Building a nanobody against an HPt domain-containing protein

The target is an HPt domain-containing protein from Pezizomycotina, a large group of fungi; the sequence used may be one domain of it.

Target sequence: MDDDEEEREFSKSIVFGFFEQAEQTFEEMKEALDKSDLAALASLGHFLKGSSATLGLTKVKDSCERIQHFGQKKDESGTVDEPDAAVCLKRIRETLKEVKEQYQEVEGVLRKFYA

The binder is a nanobody, numbered here simply from first residue to last.

Starting nanobody: QVQLVESGGGLVQAGGSLRLSCAASGAISSIKAMTWFRQAPGKEREFVAAVQKKDDKTTYLPSVKGRFTISRDNAKNTVYLQMSSLKPEDTAVYYCGGHKRPNFYFPYFVAYWGQGTQVTVSS

Backbone model:
């Protein structure tokens, strides 16, 4: 069996699985924002951070980490408390716009690579 | 919570076969995919095979494709790994993983681990 072809199909499966999970996670984040659910946002940020990290998508990973920290009522760095939930929600909303843009750019590149 | 119990490991000669089992119990409705990972001495835990609950779609590490088969028995809440044409490099502790999301290639995403079962392939 052709090892290069199998390796490409395996990596494509990983990447396209990530696209599916990222799109679902963005929708869940929007729903959590509508409900002001910081705990859910922290959990969703943590999940997508991990997914992005395994693919080396540094910008997306860093933005998701910020969402995780804000959902935990921390500042951007995760080391200083931010007790005002409204501030946390505002920062998450802004960061979600950024991460969607970063994601769409990477998605376009990767879809062309595997086309 | 979910509990995963592996069995079926052992010592086998190169070219031989083994069937691993992973019995799941507890709040298993949250599980969307089941996996096998393995860890050889001195190496990181690596993905071996996955099966998705929704459509029984399977995925394999390329080096085991054609030799290993993952399958499910819904009635028993059990996942199997049929291993054939075993090689010394397949020697590892094999772990069953349960996943709440179908992102199953990396240990980071495993929600529930079994304790592992040793597979040793001698030449």
């Amino acid at each position: 069996m052709d090892d290069d072809e199998e390796e490409r199909e395996f990596s494509k499966s990983i990447v396209f699985g990530f696209f599916e999970q990222a799109e679902q996670t963005f929708e869940e984040m929007k729903e959590a924002l509508d409900k002001s659910d910081l705990a859910a946002l922290a959990s969703l940020g943590h999940f997508l951070k991990g997914s992005s990290a395994t693919l080396g998508l540094t910008k997306v990973k860093d933005s998701c980490e910020r969402i995780q920290h804000f959902g935990q009522k921390k500042d951007e760095s995760g080391t200083v408390d931010e007790p005002d939930a409204a501030v946390c929600l505002k920062r998450i909303r802004e960061t979600l716009k950024e991460v969607k843009e970063q994601y769409q750019e990477v998605e376009g590149v990767l879809r062309k690579f595997y086309a | 919570q979910v509990q995963l119990v592996e069995s079926g490991g052992g010592l086998v000669q190169a070219g031989g076969s083994l069937r691993l089992s992973c019995a799941a119990s507890g709040a298993i409705s949250s599980i969307k995919a089941m996996t096998w990972f393995r860890q050889a001495p001195g190496k990181e835990r690596e993905f071996v095979a996955a099966v998705q609950k929704k459509d029984d779609k399977t995925t394999y590490l390329p080096s085991v494709k054609g030799r290993f088969t993952i399958s499910r028995d819904n009635a028993k809440n059990t996942v199997y790994l049929q291993m054939s044409s075993l090689k010394p490099e397949d020697t590892a502790v094999y772990y069953c993983g349960g996943h709440k999301r179908p992102n199953f290639y990396f240990p980071y995403f495993v929600a529930y681990w079994g304790q592992g079962t040793q597979v040793t392939v001698s030449s």

Every structure and every outcome below is computed, not measured, so whether any of these designs really binds is unknown.

The first step makes four edits in CDR3, the long third binding loop: R to N at position 101, Y to M at position 105, Y to P at position 108 and F to G at position 109. Predicted affinity decreases. The parent, here the starting nanobody, has no reliable modelled pose, and neither does the variant, so there are no contacts to compare. The edits remove two or three aromatic side chains and a positive charge at once, and which of these losses matters can't be separated. The parent stays as it was.

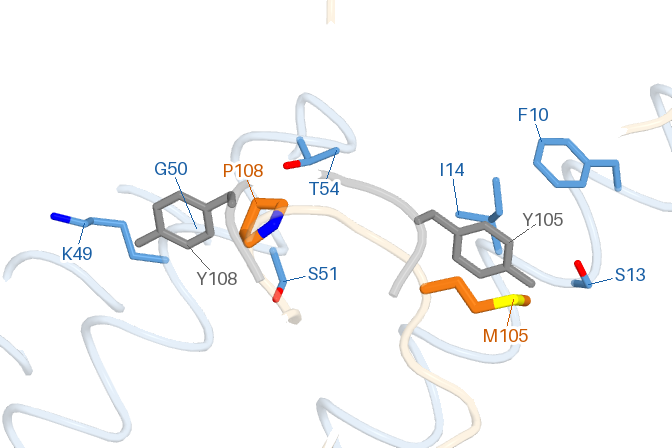
Y to P at position 108 and Y to M at position 105, with the old side chains in gray, the new ones in orange and the target's F10, S13, I14, K49, G50, S51 and T54 in blue. The close-ups each come from a single predicted structure, whose polar contacts are dashed; the text counts only contacts that most of the models share.

The second step is a single edit, N to D at position 103, in the middle of CDR3. It is disfavored by the calculation. The swap keeps the size of the side chain nearly constant and turns a neutral amide into a negative acid. The target is rich in acidic residues, so an added negative charge may be unwelcome, but without a dependable pose for either version that remains a guess. N103 stays in the parent.

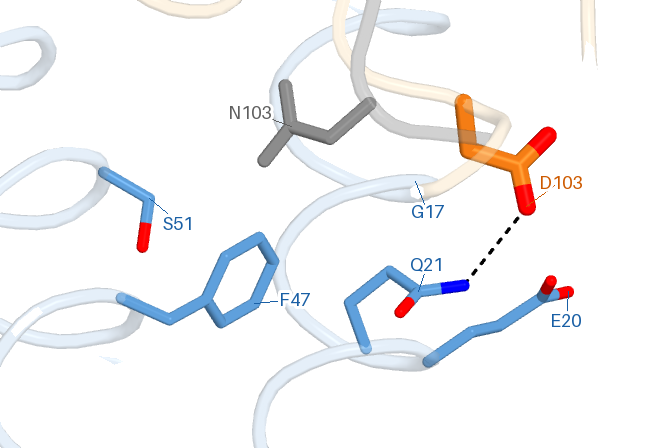
N to D at position 103, with the target's G17, E20, Q21, F47 and S51.

Next comes R to L at position 101, near the start of CDR3. The variant underperforms the parent in silico. Leucine is greasy and uncharged, so the edit gives up arginine's positive charge, which could plausibly help against an acidic protein. Again neither model places the loop with confidence, and no contact can be cited in support. R101 is kept.

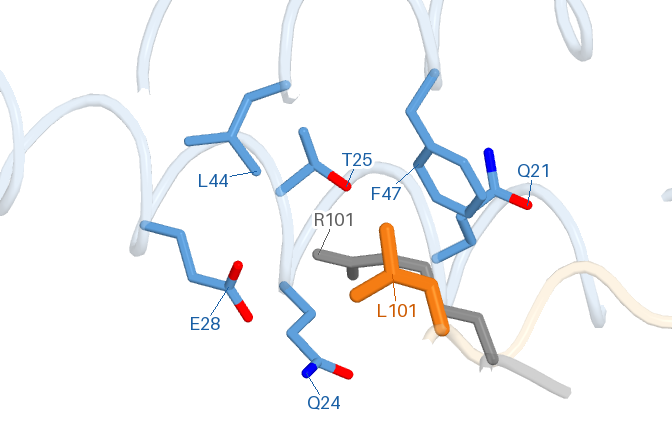
R to L at position 101, with the target's Q21, Q24, T25, E28, L44 and F47.

The fourth step repeats that edit, R to L at position 101, and adds P to S at position 102, N to V at position 103 and F to Y at position 109. The modelled interaction gets weaker. Position 101 loses its charge as before, while the other three edits change the loop's proline, a polar side chain and an aromatic one. The single edit at 101 was already unfavorable, but how much the companions contribute is unclear, and no trustworthy pose exists to settle it. None of the four is carried forward.

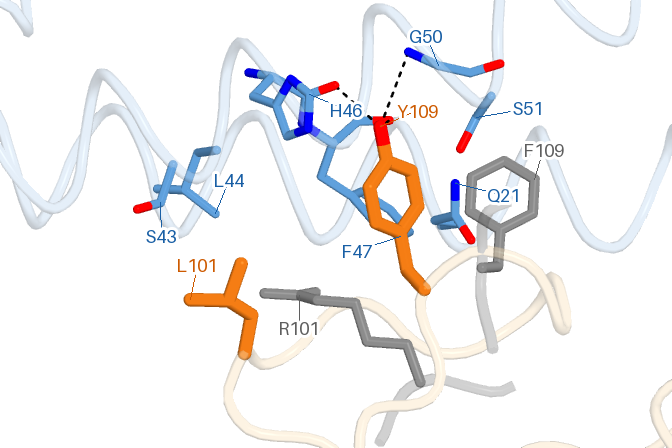
F to Y at position 109 and R to L at position 101, with the target's Q21, S43, L44, H46, F47, G50 and S51.

The fifth step returns to position 101 alone, with R to G. The calculation disfavors it. Glycine has no side chain at all, so both the charge and the reach of arginine disappear. Leucine and glycine have little in common except that neither is charged, which fits the idea that the charge is useful in this parent, though the models show no contact that would confirm it. The arginine remains.

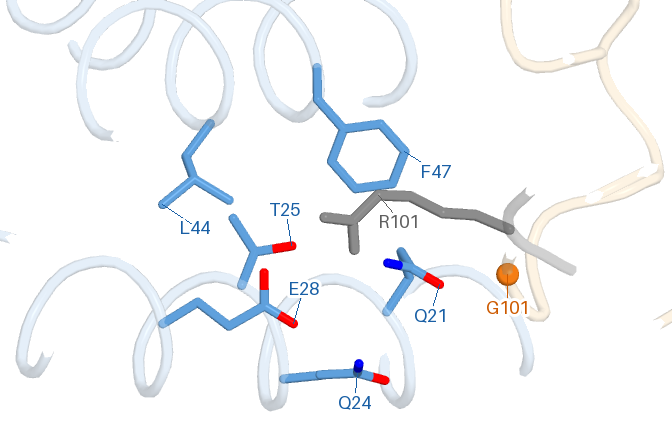
R to G at position 101, with the target's Q21, Q24, T25, E28, L44 and F47.

The sixth step combines R to T at position 101, P to T at position 102, N to E at position 103 and F to H at position 109. This variant also ranks below its parent, with a lower predicted affinity. It trades a positive charge for a small polar group at 101 and introduces a negative one at 103, a shift that may suit an acidic target poorly. With four edits together and no reliable pose on either side, no single one can be blamed. The parent is unchanged.

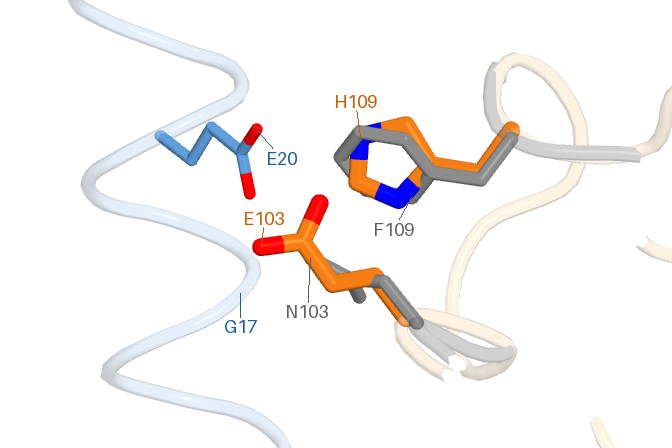
F to H at position 109 and N to E at position 103, with the old binder laid onto the new pose and the target's G17 and E20 shown.

The seventh step is one edit, N to F at position 103. The modelled interaction gets much stronger, and the variant becomes the new parent. It also has a confident pose, which the old parent lacked. In it, F103 packs against the target's I14, G17, F18 and S51. The likely reason is that a large, greasy aromatic ring suits the hydrophobic I14 and F18 better than asparagine's small polar amide does. Because nothing else changed, the gain belongs to this edit.

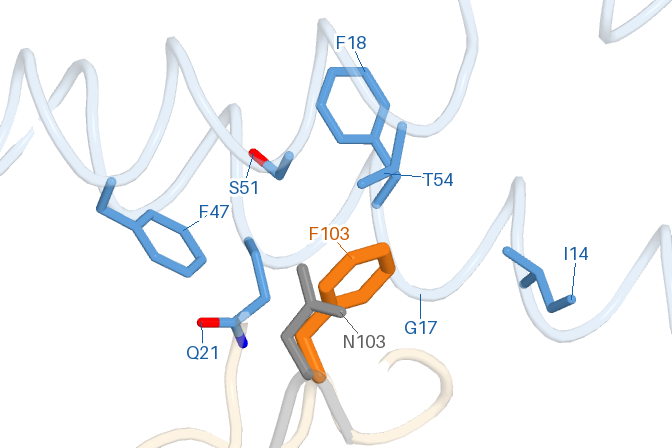
N to F at position 103, with the target's I14, G17, F18, Q21, F47, S51 and T54.

With a pose in hand, the parent's contacts can be read. P102 packs on the target's Q21, F103 sits as just described, Y105 packs on F10 and I14 and hydrogen-bonds to S13, and F106 packs on I14 and T54. The eighth step edits all four: P to G at position 102, F to V at position 103, Y to I at position 105 and F to I at position 106. Predicted affinity falls sharply, and the confident pose is gone. Three aromatic rings are replaced by smaller aliphatic side chains, which probably cannot cover the same hydrophobic surface. The parent holds.

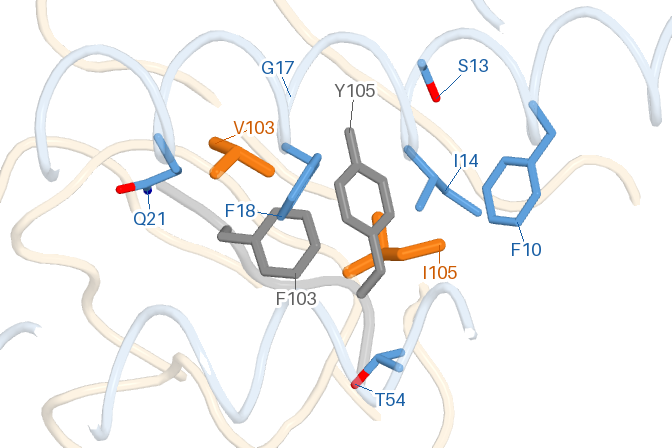
F to V at position 103 and Y to I at position 105, with the target's F10, S13, I14, G17, F18, Q21 and T54.

The ninth step makes a different set of changes: F to Y at position 103, Y to R at position 105, F to L at position 106 and Y to V at position 108. It is strongly disfavored by the calculation, and the loop again loses its dependable placement. In the parent, Y105 lies against the target's F10 and I14, and Y108 hydrogen-bonds to the target's H46. Arginine at 105 would put a charge beside greasy residues, a plausible cost, but the other edits could matter as much. None is kept.

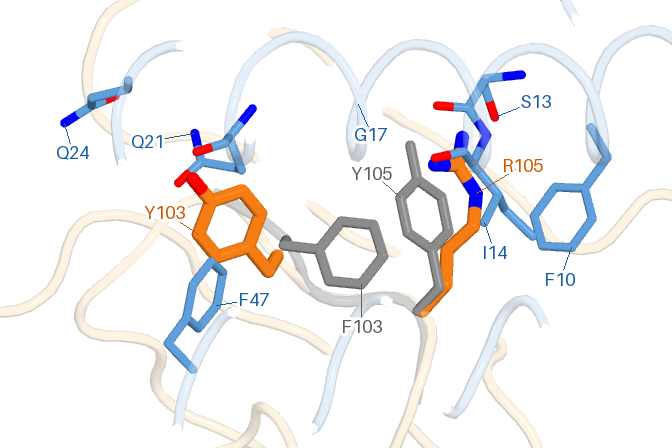
F to Y at position 103 and Y to R at position 105, with the variant laid onto the earlier design's pose and the target's F10, S13, I14, G17, Q21, Q24 and F47 shown.

The tenth step reaches beyond CDR3. In CDR2, the second binding loop, it makes the edits Q to R at position 52 and K to T at position 53; in CDR3, P to L at position 102 and Y to E at position 108. The variant outperforms the parent in silico and replaces it. Q52 had no steady contact, whereas R52 forms a salt bridge with the target's E20, opposite charges meeting. L102 packs on E20 and its backbone hydrogen-bonds to Q21. E108 gives up the bond to H46 and only grazes T54, while position 53 touches nothing steadily before or after. The new salt bridge is an attractive explanation, but the four edits are not tested apart.

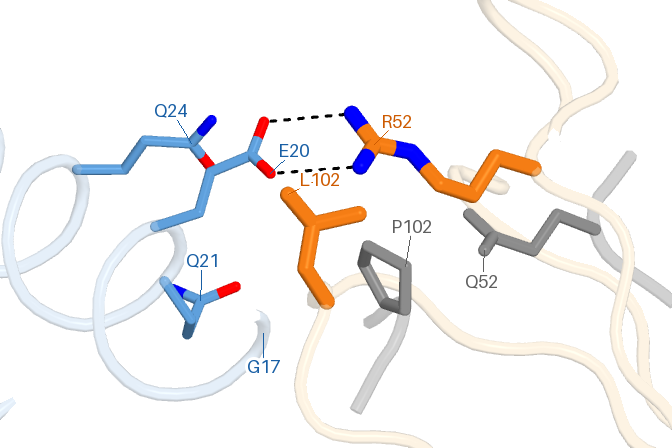
P to L at position 102 and Q to R at position 52, with the target's G17, E20, Q21 and Q24.

The eleventh step is the single edit Y to F at position 105, which removes one hydroxyl group. Predicted affinity is essentially unchanged, and the parent stays. Y105 packs on the target's F10, S13 and I14, and its side chain hydrogen-bonds to the backbone of S13. F105 keeps all the packing and loses the bond. The aromatic ring therefore seems to do most of the work here, with the hydroxyl adding little in the model.

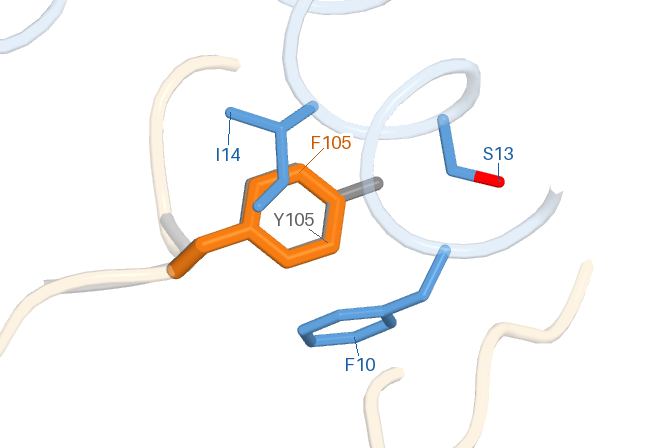
Y to F at position 105, with the target's F10, S13 and I14.

The twelfth step brings L to W at position 102, F to Y at position 103, F to Y at position 106 and F to G at position 109. The modelled interaction becomes far weaker, although this time a pose survives. W102 still packs on E20 but loses the backbone bond to Q21. Y103 bonds to the backbone of I14, yet no longer packs on I14, F47, T54 or L55 of the target. Y106 keeps its contacts with I14 and T54. G109 has lost the ring that packed on F47, G50 and S51, and little remains there. Lost hydrophobic packing at 103 and 109 is the probable cause, in shares that can't be divided. The parent stands.

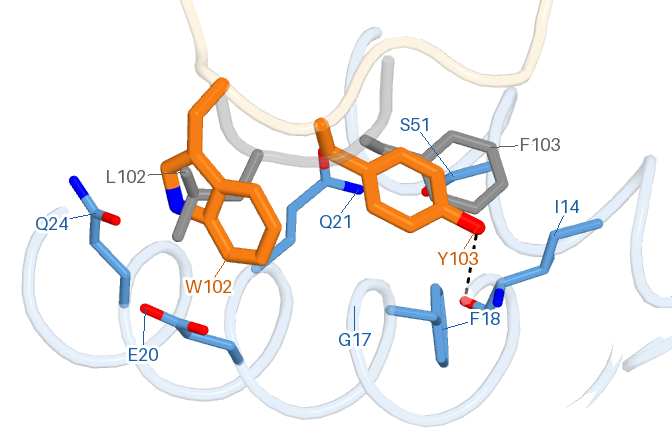
F to Y at position 103 and L to W at position 102, with the target's I14, G17, F18, E20, Q21, Q24 and S51.

The thirteenth step joins D to G at position 56 in CDR2 with three CDR3 edits: H to A at position 99, R to N at position 101 and Y to F at position 105. The calculation favors the combination, which becomes the new parent. Positions 56 and 99 have no steady target contact in either version. N101 keeps the packing of R101 on Q21 and F47 but drops its salt bridge with E28, and F105 again keeps its packing without the hydrogen bond. The contacts show losses and no gains, so they don't explain the improvement.

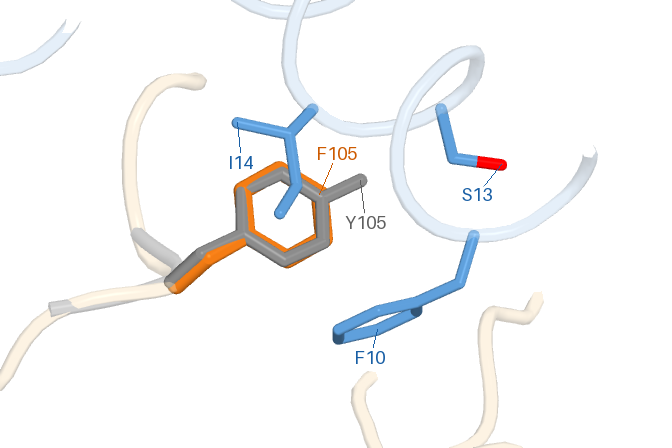
Y to F at position 105, with the target's F10, S13 and I14.

The fourteenth step makes the edits N to L at position 101, L to Q at position 102, F to P at position 103 and F to I at position 109. Predicted affinity drops steeply, and no confident pose remains. The parent's F103 packs on the target's I14, F18, S51, T54 and L55, and its F109 on F47, G50 and S51. Both rings go in this variant, and proline and isoleucine, being smaller and not aromatic, probably fill the space less well. All four edits are dropped.

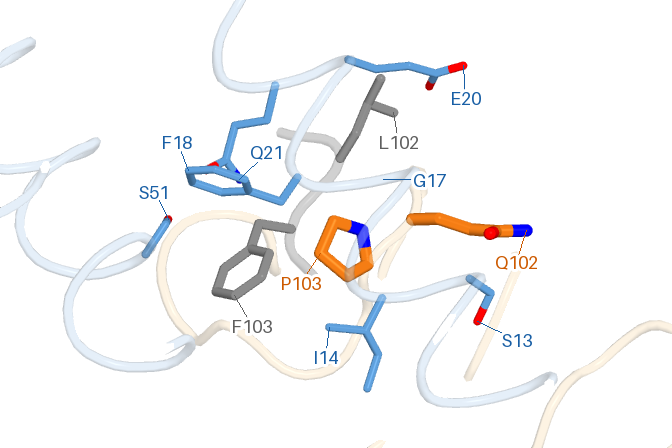
F to P at position 103 and L to Q at position 102, with the target's S13, I14, G17, F18, E20, Q21 and S51.

The fifteenth step consists of N to R at position 101, F to I at position 103, F to W at position 105 and F to L at position 109. It falls far behind the parent in silico. R101 regains the salt bridge with the target's E28, but I103 no longer reaches I14, S51, T54 or L55, W105 keeps only I14, and L109 has no steady contact. One recovered charge pair apparently doesn't make up for so much lost packing. The parent remains.

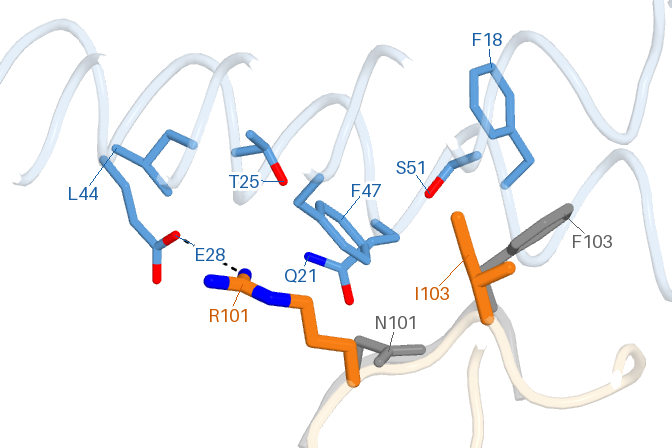
F to I at position 103 and N to R at position 101, with the target's F18, Q21, T25, E28, L44, F47 and S51.

The sixteenth step pairs a CDR2 edit, T to L at position 59, with N to L at position 101, L to R at position 102 and F to Y at position 109. The calculation disfavors it heavily, and the confident pose vanishes. In the parent, T59 packs on the target's F10, N101 on Q21 and F47, L102 on E20, and F109 on F47, G50 and S51. F109 to Y adds a polar hydroxyl to a ring in close packing, which may hurt, but nothing isolates it from the other three. The parent is retained.

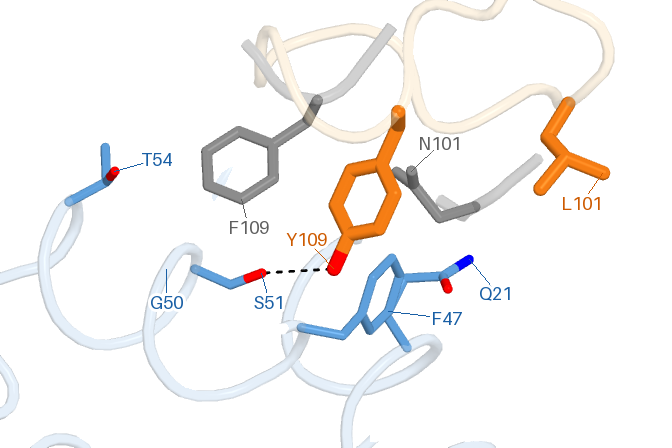
F to Y at position 109 and N to L at position 101, with the target's Q21, F47, G50, S51 and T54.

The overall best is therefore the variant from the thirteenth step, which the calculation ranks far above the starting nanobody.

Final nanobody: QVQLVESGGGLVQAGGSLRLSCAASGAISSIKAMTWFRQAPGKEREFVAAVRTKDGKTTYLPSVKGRFTISRDNAKNTVYLQMSSLKPEDTAVYYCGGAKNLFFFFPEFVAYWGQGTQVTVSS

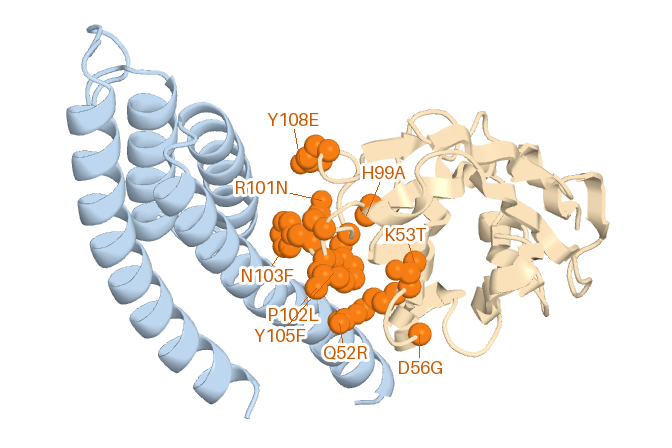
The whole final complex, with the target in pale blue, the binder in pale orange and the side chains that differ from the start as orange spheres.

What the predictions favor against this target is a CDR3 rich in aromatic rings, set against a mostly hydrophobic patch on its helices. Position 103 is the clearest case: phenylalanine there brings a large gain on its own, while aspartate alone is worse, and valine, glutamate, tyrosine, proline and isoleucine appear only in losing combinations. Position 105 also wants a flat aromatic ring, and tyrosine and phenylalanine score about alike. Phenylalanine is the safest choice at 106 and 109, since every set that replaces either one loses, though always with other edits alongside.

Around that core, the target's E20 offers a partner for a positive charge, and arginine at 52 is modelled as taking it. Leucine at 102 belongs to the same favorable set, so its own share is unknown. Position 101 depends on context: arginine beats leucine and glycine in the starting nanobody, yet asparagine sits in the best design, and restoring arginine there doesn't rescue a variant that loses aromatic packing. The things to avoid are small, polar or charged side chains at 103, and trading away several of the CDR3 rings at once.